Shaping a minibinder against WcaF

A loop tryptophan, its broad ring able both to pack against side chains and to donate a hydrogen bond, marks this site on WcaF, a putative bacterial acetyltransferase of colanic acid biosynthesis. Every structure and outcome here comes from prediction, with nothing measured.

Target sequence: MAKTIIQDLSRFKMPDGFRGKPGWYVQLWWIVQGTLFALSPQFLYGYRRWLLRLFGAKVGKGAIIRPTVRFQFPWKVTLGENAWIGDDVILYSLGPISVGDNAVVSQRSYLCTGSHDPGLPEFPIWQQPIIIESECWIATDVYVGPGVTIGQGTIVGARSSVFKSLPPMKVCVGSPARPVRDRQ

Starting binder, 67 residues: SLHFLQSPDFQRRMRKFIERTARIRELEAELARVRARYEREGAEADKLRILDLELDIDRNEMLIQLL

Computed backbone of the complex, before any changes:
């Protein structure tokens, strides 16, 4: 039987325009994120909103973003009015991420819009959006995968893994996350 | 001023920090007890209690970040 290479990373190619900005702009953001953003005093909430907007993010009034938050490509991110983004949240915005008004994303949660196709040796990268609708609460250490919409007002319990969209106004837990009761 | 440590705002934030930290420790202790009971007995009520305790801990941790 012929030997088959099932993953050959030398054949990987980033699709044209995948990042949405030229390489030097991406490098500039990485430098700025690691310095001006990450080292900012905690009380400078407006400064972090302004800096994100400078790099193309849409950030609503009153949004609170901790300096430890990481953005892959902030020009693909929308944060609603009064949204709270807690410590060490990763907005892995290979594709668009939207966090609605008054939504909370608690510490260490990971919103991941991208993946690879393991069925092809080229290991091609792809992306799909994540939408966290208004008034959601994503608790601590939650994973949210590509293409997921979390319906308005839904709570996702700590350490859950969300692989499929969730209905509104529920409390969802588990890996995979599922509704277990109504919110309230 | 050299009196910022005595300001009402600073003292209010410090009291809140102490309160939230104490509450988290209480919740963690209860969570440990309920988890142990769930492992022994498997009651569905304990599974739901674990969920609520984890959410309460997360809420208090998030509110500390906003002080």
């Amino acid at each position: 039987m012929a030997k088959t290479i099932i993953q050959d990373l030398s054949r990987f190619k980033m699709p044209d325009g995948f990042r949405g900005k030229p390489g030097w702009y991406v490098q500039l953001w990485w430098i700025v994120q690691g310095t001006l953003f990450a080292l900012s005093p905690q009380f400078l909430y407006g400064y972090r909103r302004w800096l994100l907007r400078l790099f193309g993010a849409k950030v609503g009034k009153g949004a609170i973003i901790r300096p430890t938050v990481r953005f892959q490509f902030p020009w693909k991110v929308t944060l609603g009015e009064n949204a709270w983004i807690g410590d060490d949240v990763i907005l892995y915005s290979l594709g668009p991420i939207s966090v609605g008004d008054n939504a909370v994303v608690s510490q260490r949660s990971y919103l991941c819009t991208g993946s690879h196709d393991p069925g092809l040796p080229e290991f091609p990268i792809w992306q799909q959006p994540i939408i966290i609708e208004s008034e959601c609460w994503i608790a601590t250490d939650v994973y949210v995968g590509p293409g997921v919409t979390i319906g308005q007002g839904t709570i996702v319990g700590a350490r859950s893994s969300v692989f499929k969209s969730l209905p509104p106004m529920k409390v969802c837990v588990g890996s995979p996350a599922r509704p277990v009761r109504d919110r309230q | 001023s050299l009196h910022f440590l005595q300001s009402p705002d600073f003292q209010r934030r410090m009291r809140k920090f102490i309160e939230r930290t104490a509450r988290i420790r209480e919740l963690e202790a209860e969570l440990a007890r309920v988890r142990a009971r769930y492992e022994r007995e498997g009651a569905e009520a304990d599974k739901l209690r674990i969920l609520d305790l984890e959410l309460d801990i997360d809420r208090n941790e998030m509110l500390i970040q906003l002080l």

The binder lays its third helix across the site. Its L55, D58 and R59 gather around that tryptophan, the target's W137. Earlier in the helix it meets the target's strands, and toward its end it reaches the loops around the target's W84. Each step changes the baseline, meaning the best design so far.

What is the predicted binding outcome of D58L + L63A? A large reduction. In the baseline, the binder's D58 hydrogen bonds to the target's S106, Q107 and W137 and rests against A139 and T140, while L63, farther along the same helix, has no steady partner. The variant cannot be placed on the target with confidence. A leucine side chain makes no hydrogen bonds, so D58L is the natural suspect, though this step does not separate the two changes.

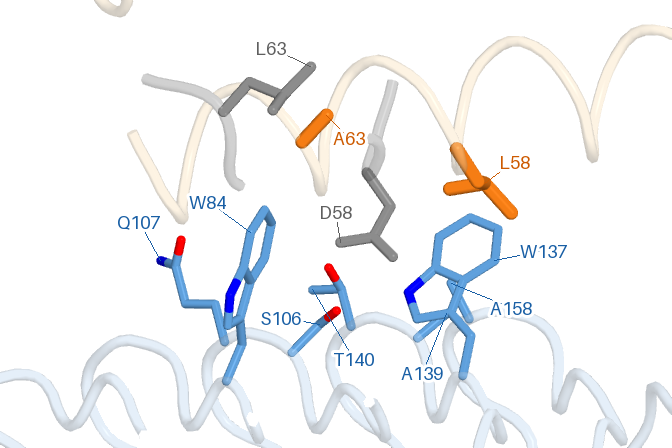
D58L + L63A, with old side chains in gray, new ones in orange and target residues, including W84, S106, Q107 and W137, in blue. These views use one predicted model apiece and draw its polar contacts as dashes; a bond that most other predictions lack is treated as absent in the text.

Is M62Y likely to reinforce the interaction? No, it is predicted to undermine it severely. The binder's M62, on the third helix, nestles among the target's W84, G86, V104 and S106, and with tyrosine no reliable complex emerges. Methionine is slim and flexible, and a rigid ring probably cannot follow the same contour.

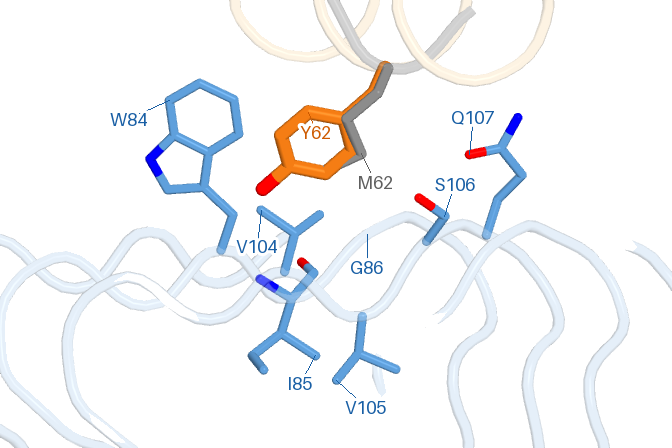
M62Y among the target's W84, G86, V104 and S106.

For predicted binding, is L66Y an upgrade or a downgrade? A downgrade. At the end of the third helix, L66 lies against the target's I64 and W84. The tyrosine variant's placement is uncertain, perhaps because its longer, hydroxyl-tipped side chain crowds this nonpolar patch.

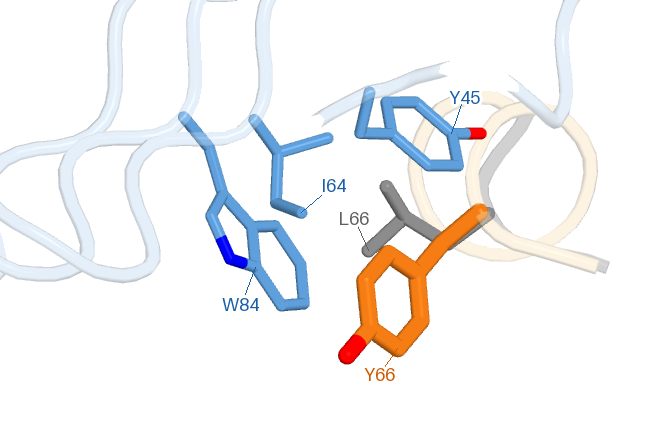
L66Y beside the target's Y45, I64 and W84.

With K47F, would you expect a stronger or weaker binder? Stronger, by prediction, and it becomes the baseline. K47, early in the third helix, has no lasting contact with the target, whereas F47 reaches the target's strand residues V173 and V180. Covering these valines with an aromatic ring plausibly extends the hydrophobic interface.

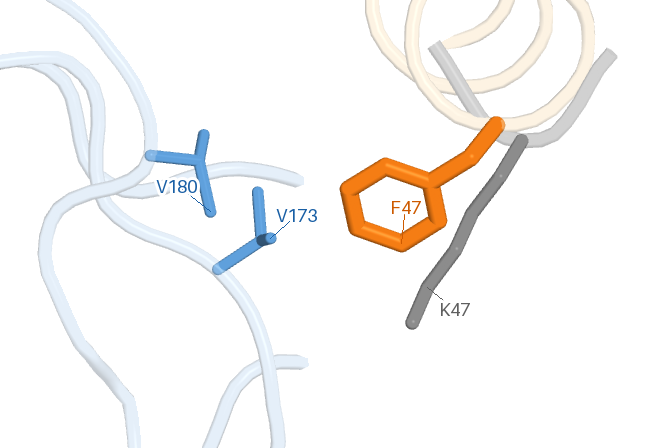
K47F with the target's V173 and V180.

Which direction does modelled binding move with F17Y + D58N? Downward. Binder position 17, in the second helix, makes no steady target contact with either ring. N58 keeps the hydrogen bond to the target's S106 and adds one to the backbone of T140, but loses those to Q107 and W137. That points toward D58N, although an indirect effect of F17Y cannot be excluded.

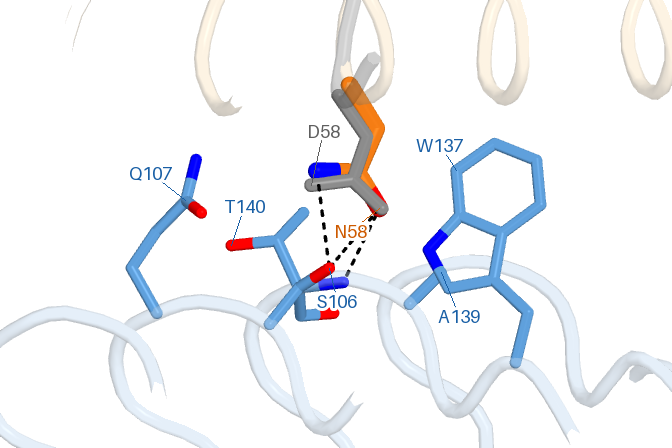
D58N near the target's S106, Q107, W137 and T140.

Is D52G + L67F likely to make the binder stickier? No, it is predicted to be far less sticky. The binder's D52 forms a salt bridge from the third helix to the target's R181, while the terminal L67 only grazes the target's Q42. The variant has no dependable bound structure. Glycine removes the charge and tends to loosen a helix, either of which could matter, but the phenylalanine may share the blame.

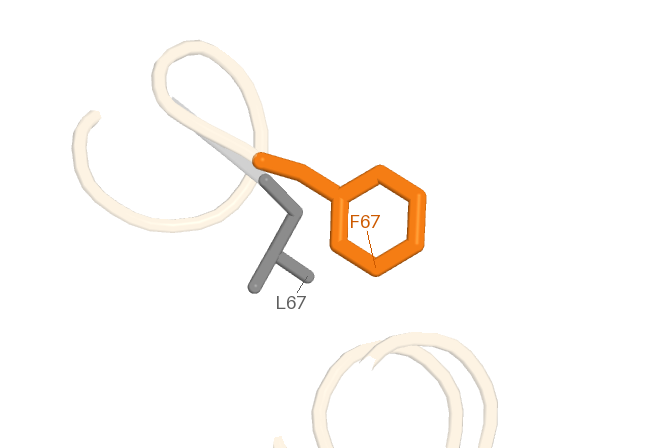
L67F, with no target residue near enough to be drawn.

What does E54R do to predicted binding? It reduces it sharply. E54, on the third helix, just brushes the target's A158 and R159, yet replacing it leaves no convincing complex. Such light contact explains little. Charge is a likelier cause, since a negative side chain near the target's R159 becomes a longer, positive one.

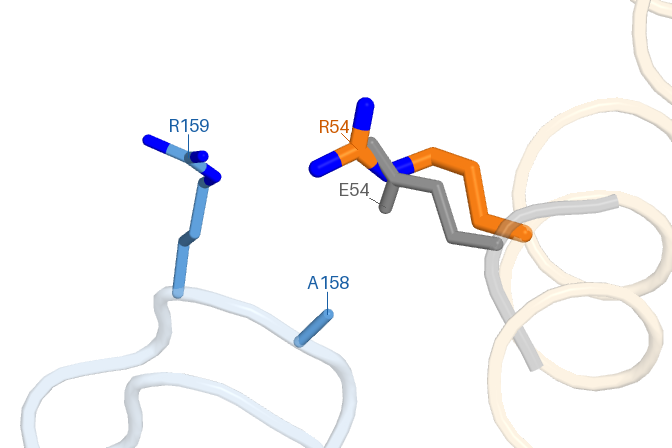
E54R next to the target's A158 and R159.

Is the interaction likely to be reinforced by D58N alone? No, the prediction is that it is undermined. Again the binder's N58 gives up hydrogen bonds to the target's Q107 and W137 and picks up the T140 backbone, so the earlier decline does not require F17Y. Aspartate accepts hydrogen bonds through both side-chain oxygens. Asparagine swaps one for a donor group and loses the charge, apparently a poorer match for this polar cluster.

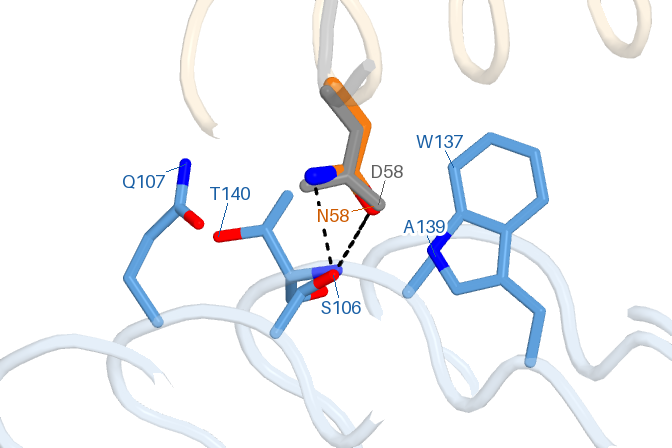
D58N with the target's S106, Q107, W137, A139 and T140.

Is L55Y an upgrade or a downgrade for computed binding? A major downgrade. From the middle of the third helix, L55 presses against the target's W137 and I155. With tyrosine there, the binder finds no trustworthy position, which suggests that the space suits a leucine but is too tight or too nonpolar for a phenol ring.

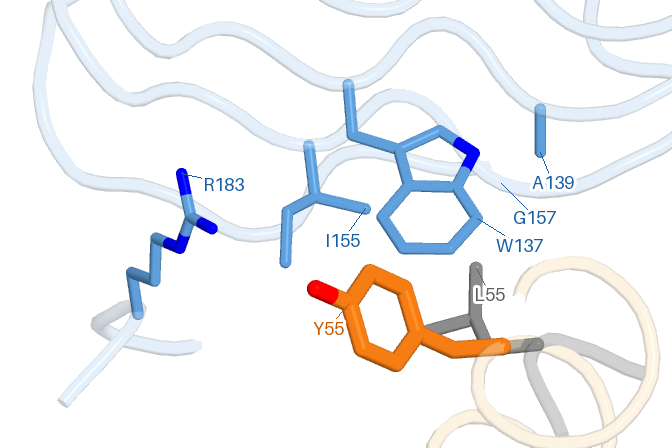
L55Y amid the target's W137, A139, I155 and G157.

Would E54H + Q65L give a stronger or weaker binder? A much weaker one is predicted. Q65, late in the third helix, lies against the target's R66 and D87 and hydrogen bonds to Q107 and the D87 backbone, with a further backbone hydrogen bond to R66. Leucine lacks glutamine's amide, and histidine removes the negative charge near the target's R159. The variant's binding arrangement is unresolved, and either change could be responsible.

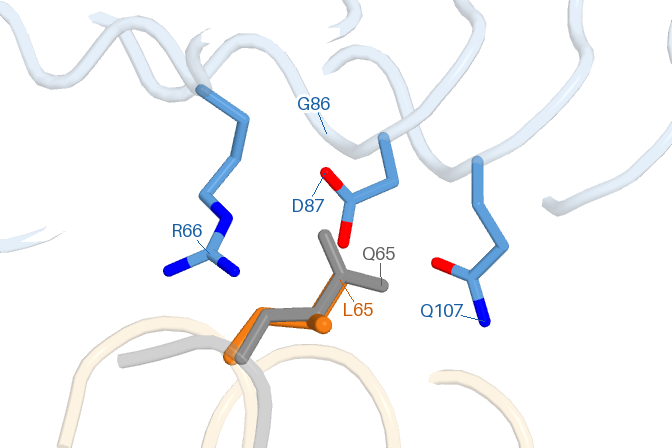
Q65L beside the target's R66, G86, D87 and Q107.

Which way does predicted binding move with L51I + D58N? Nowhere much, so the baseline stays. On the third helix, L51 touches the target's V171 and V173, while I51 touches only V173, a contact that the binder's F47 now loses. N58 makes the same hydrogen bond trade as before. Since D58N alone is a setback, the level result suggests that isoleucine compensates.

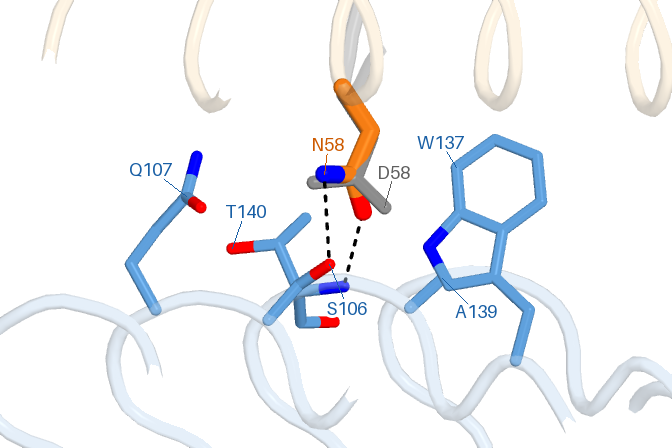
D58N and the target's S106, Q107, W137 and T140.

Is L51Y likely to make the binder stickier toward the target? No, it is expected to be less sticky. Y51 keeps contact with the target's V173 and exchanges V171 for G157. The binder's F47 loses both V173 and V180, although its neighbour L48 picks up V180. The large ring seems to gain its place at the expense of the phenylalanine one turn away.

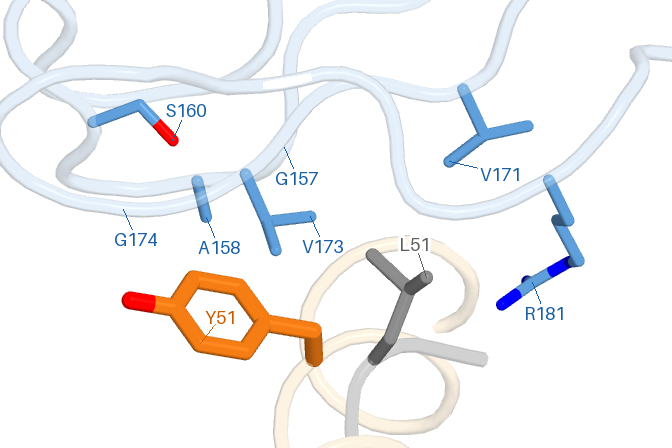
L51Y among the target's G157, V171, V173 and R181.

What is the computed binding outcome of L51I by itself? An improvement, and it joins K47F in the baseline. The binder's I51 retains the target's V173 and lets go of V171, so the contacts alone do not explain the gain. Isoleucine branches closer to the backbone than leucine and may simply fit this strand surface better.

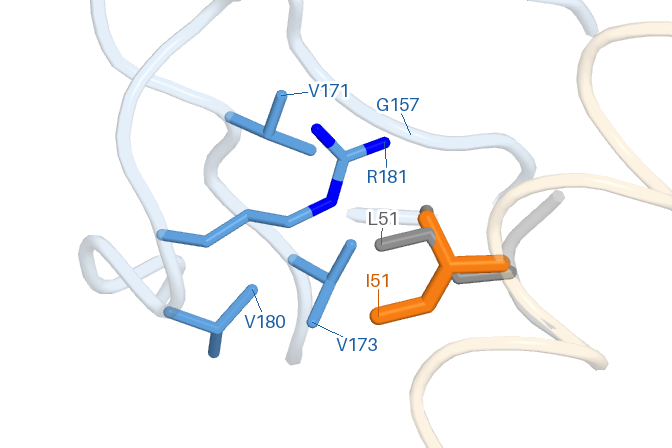
L51I with the target's V171, V173 and V180.

Is I51Q likely to reinforce the interaction? No, it is predicted to weaken it. Q51 still meets the target's V173, but the binder's F47 slips off the target's V180. A polar amide is probably a poorer companion for these valines than a compact hydrocarbon.

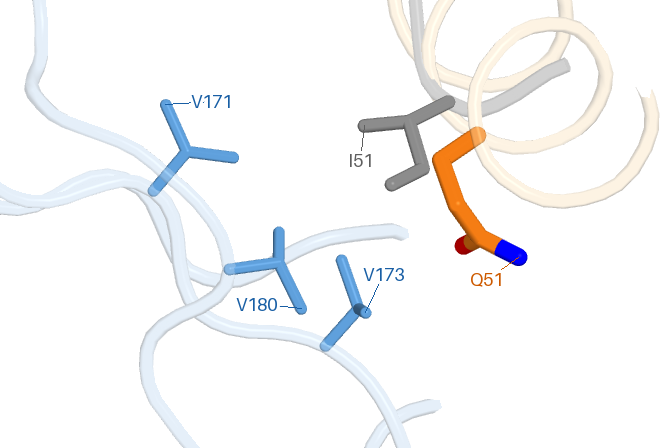
I51Q near the target's V171, V173 and V180.

For modelled binding, is L66G an upgrade or a downgrade? Neither; it is a sideways move and is not kept. G66 abandons the target's I64 and W84 and only skims Y45. Meanwhile the binder's M62 shifts from W84 and G86 to V104, its E61 gains a salt bridge to the target's R108, and its D58 bonds to the T140 backbone. These adjustments may offset the loss. Position 66 appears to tolerate losing its side chain better than taking on a tyrosine.

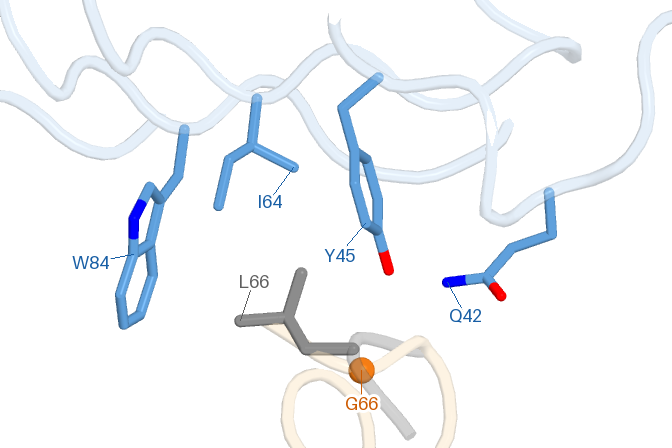
L66G beside the target's Q42, Y45, I64 and W84.

If L48H + E61T were made, would you expect a stronger or weaker binder? Stronger, as computed, and both third-helix changes enter the baseline. L48 makes only glancing contact with the target's R181, whereas H48 settles against V180 and R181 and hydrogen bonds to the arginine. At position 61, glutamate's hydrogen bond to the target's Q107 gives way to threonine's packing on that residue. The histidine's new contacts are an appealing explanation, but neither change is tested alone.

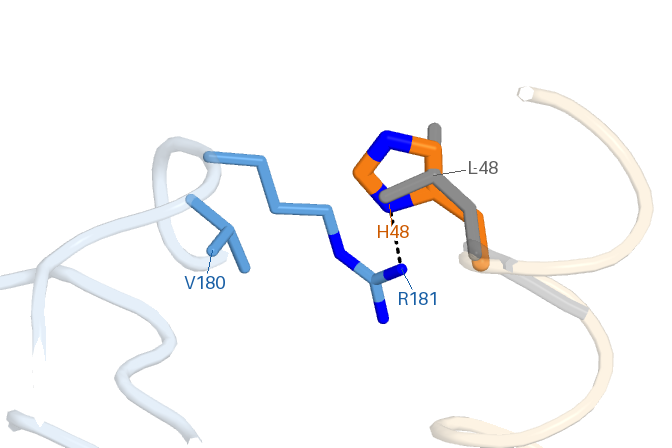
L48H with the target's V180 and R181.

Which direction does predicted binding take with R35K? It stays about flat, and the baseline keeps arginine. R35, on the binder's second helix, sits near the like-charged R159 of the target, while K35 has no persistent target contact. Easing that encounter brings no clear benefit, perhaps because the repulsion is weak or because lysine is also positive.

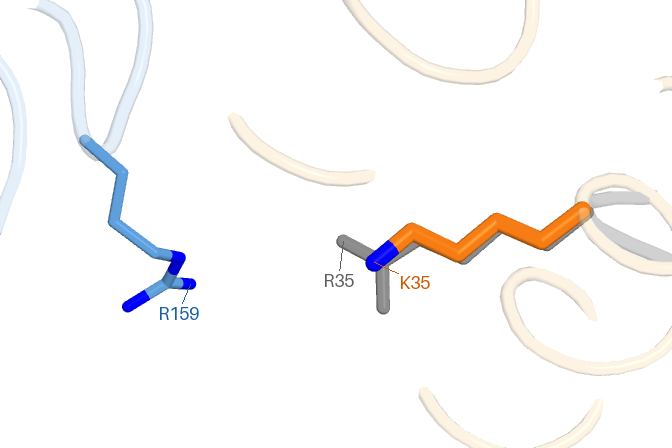
R35K and the target's R159.

The best design overall carries K47F + L48H + L51I + E61T. It is predicted to bind far better than the start, and its interface is modelled with confidence.

Final sequence: SLHFLQSPDFQRRMRKFIERTARIRELEAELARVRARYEREGAEADFHRIIDLELDIDRNTMLIQLL

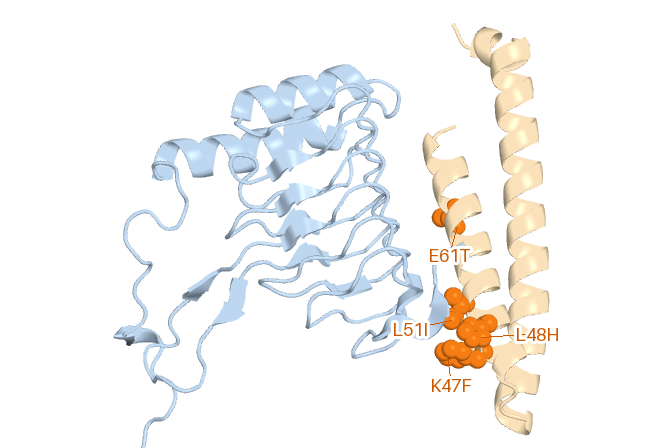
The whole final complex, with the target in pale blue, the binder in pale orange and the side chains that differ from the start as orange spheres.

For this target, the predictions favor a helix with a polar centre between close-fitting nonpolar side chains. Binder position 58 prefers aspartate, even over asparagine, to engage the target's S106, Q107 and W137. On either side, the binder's L55 covers W137 and I155, and its M62 lies on W84 and G86. Over the target's strand valines, the favored residues are phenylalanine at 47 and isoleucine at 51, and histidine at 48 with threonine at 61 is favored as a pair. The binder's D52, bridging to R181, and Q65, bonding around R66, D87 and Q107, look worth keeping, though each is changed only alongside another residue.

The predictions argue against tyrosine at binder positions 51, 55, 62 and 66, glutamine at 51, and arginine in place of the glutamate at 54, beside the target's R159. They leave some freedom at the margins, where lysine at 35 or glycine at 66 makes little difference.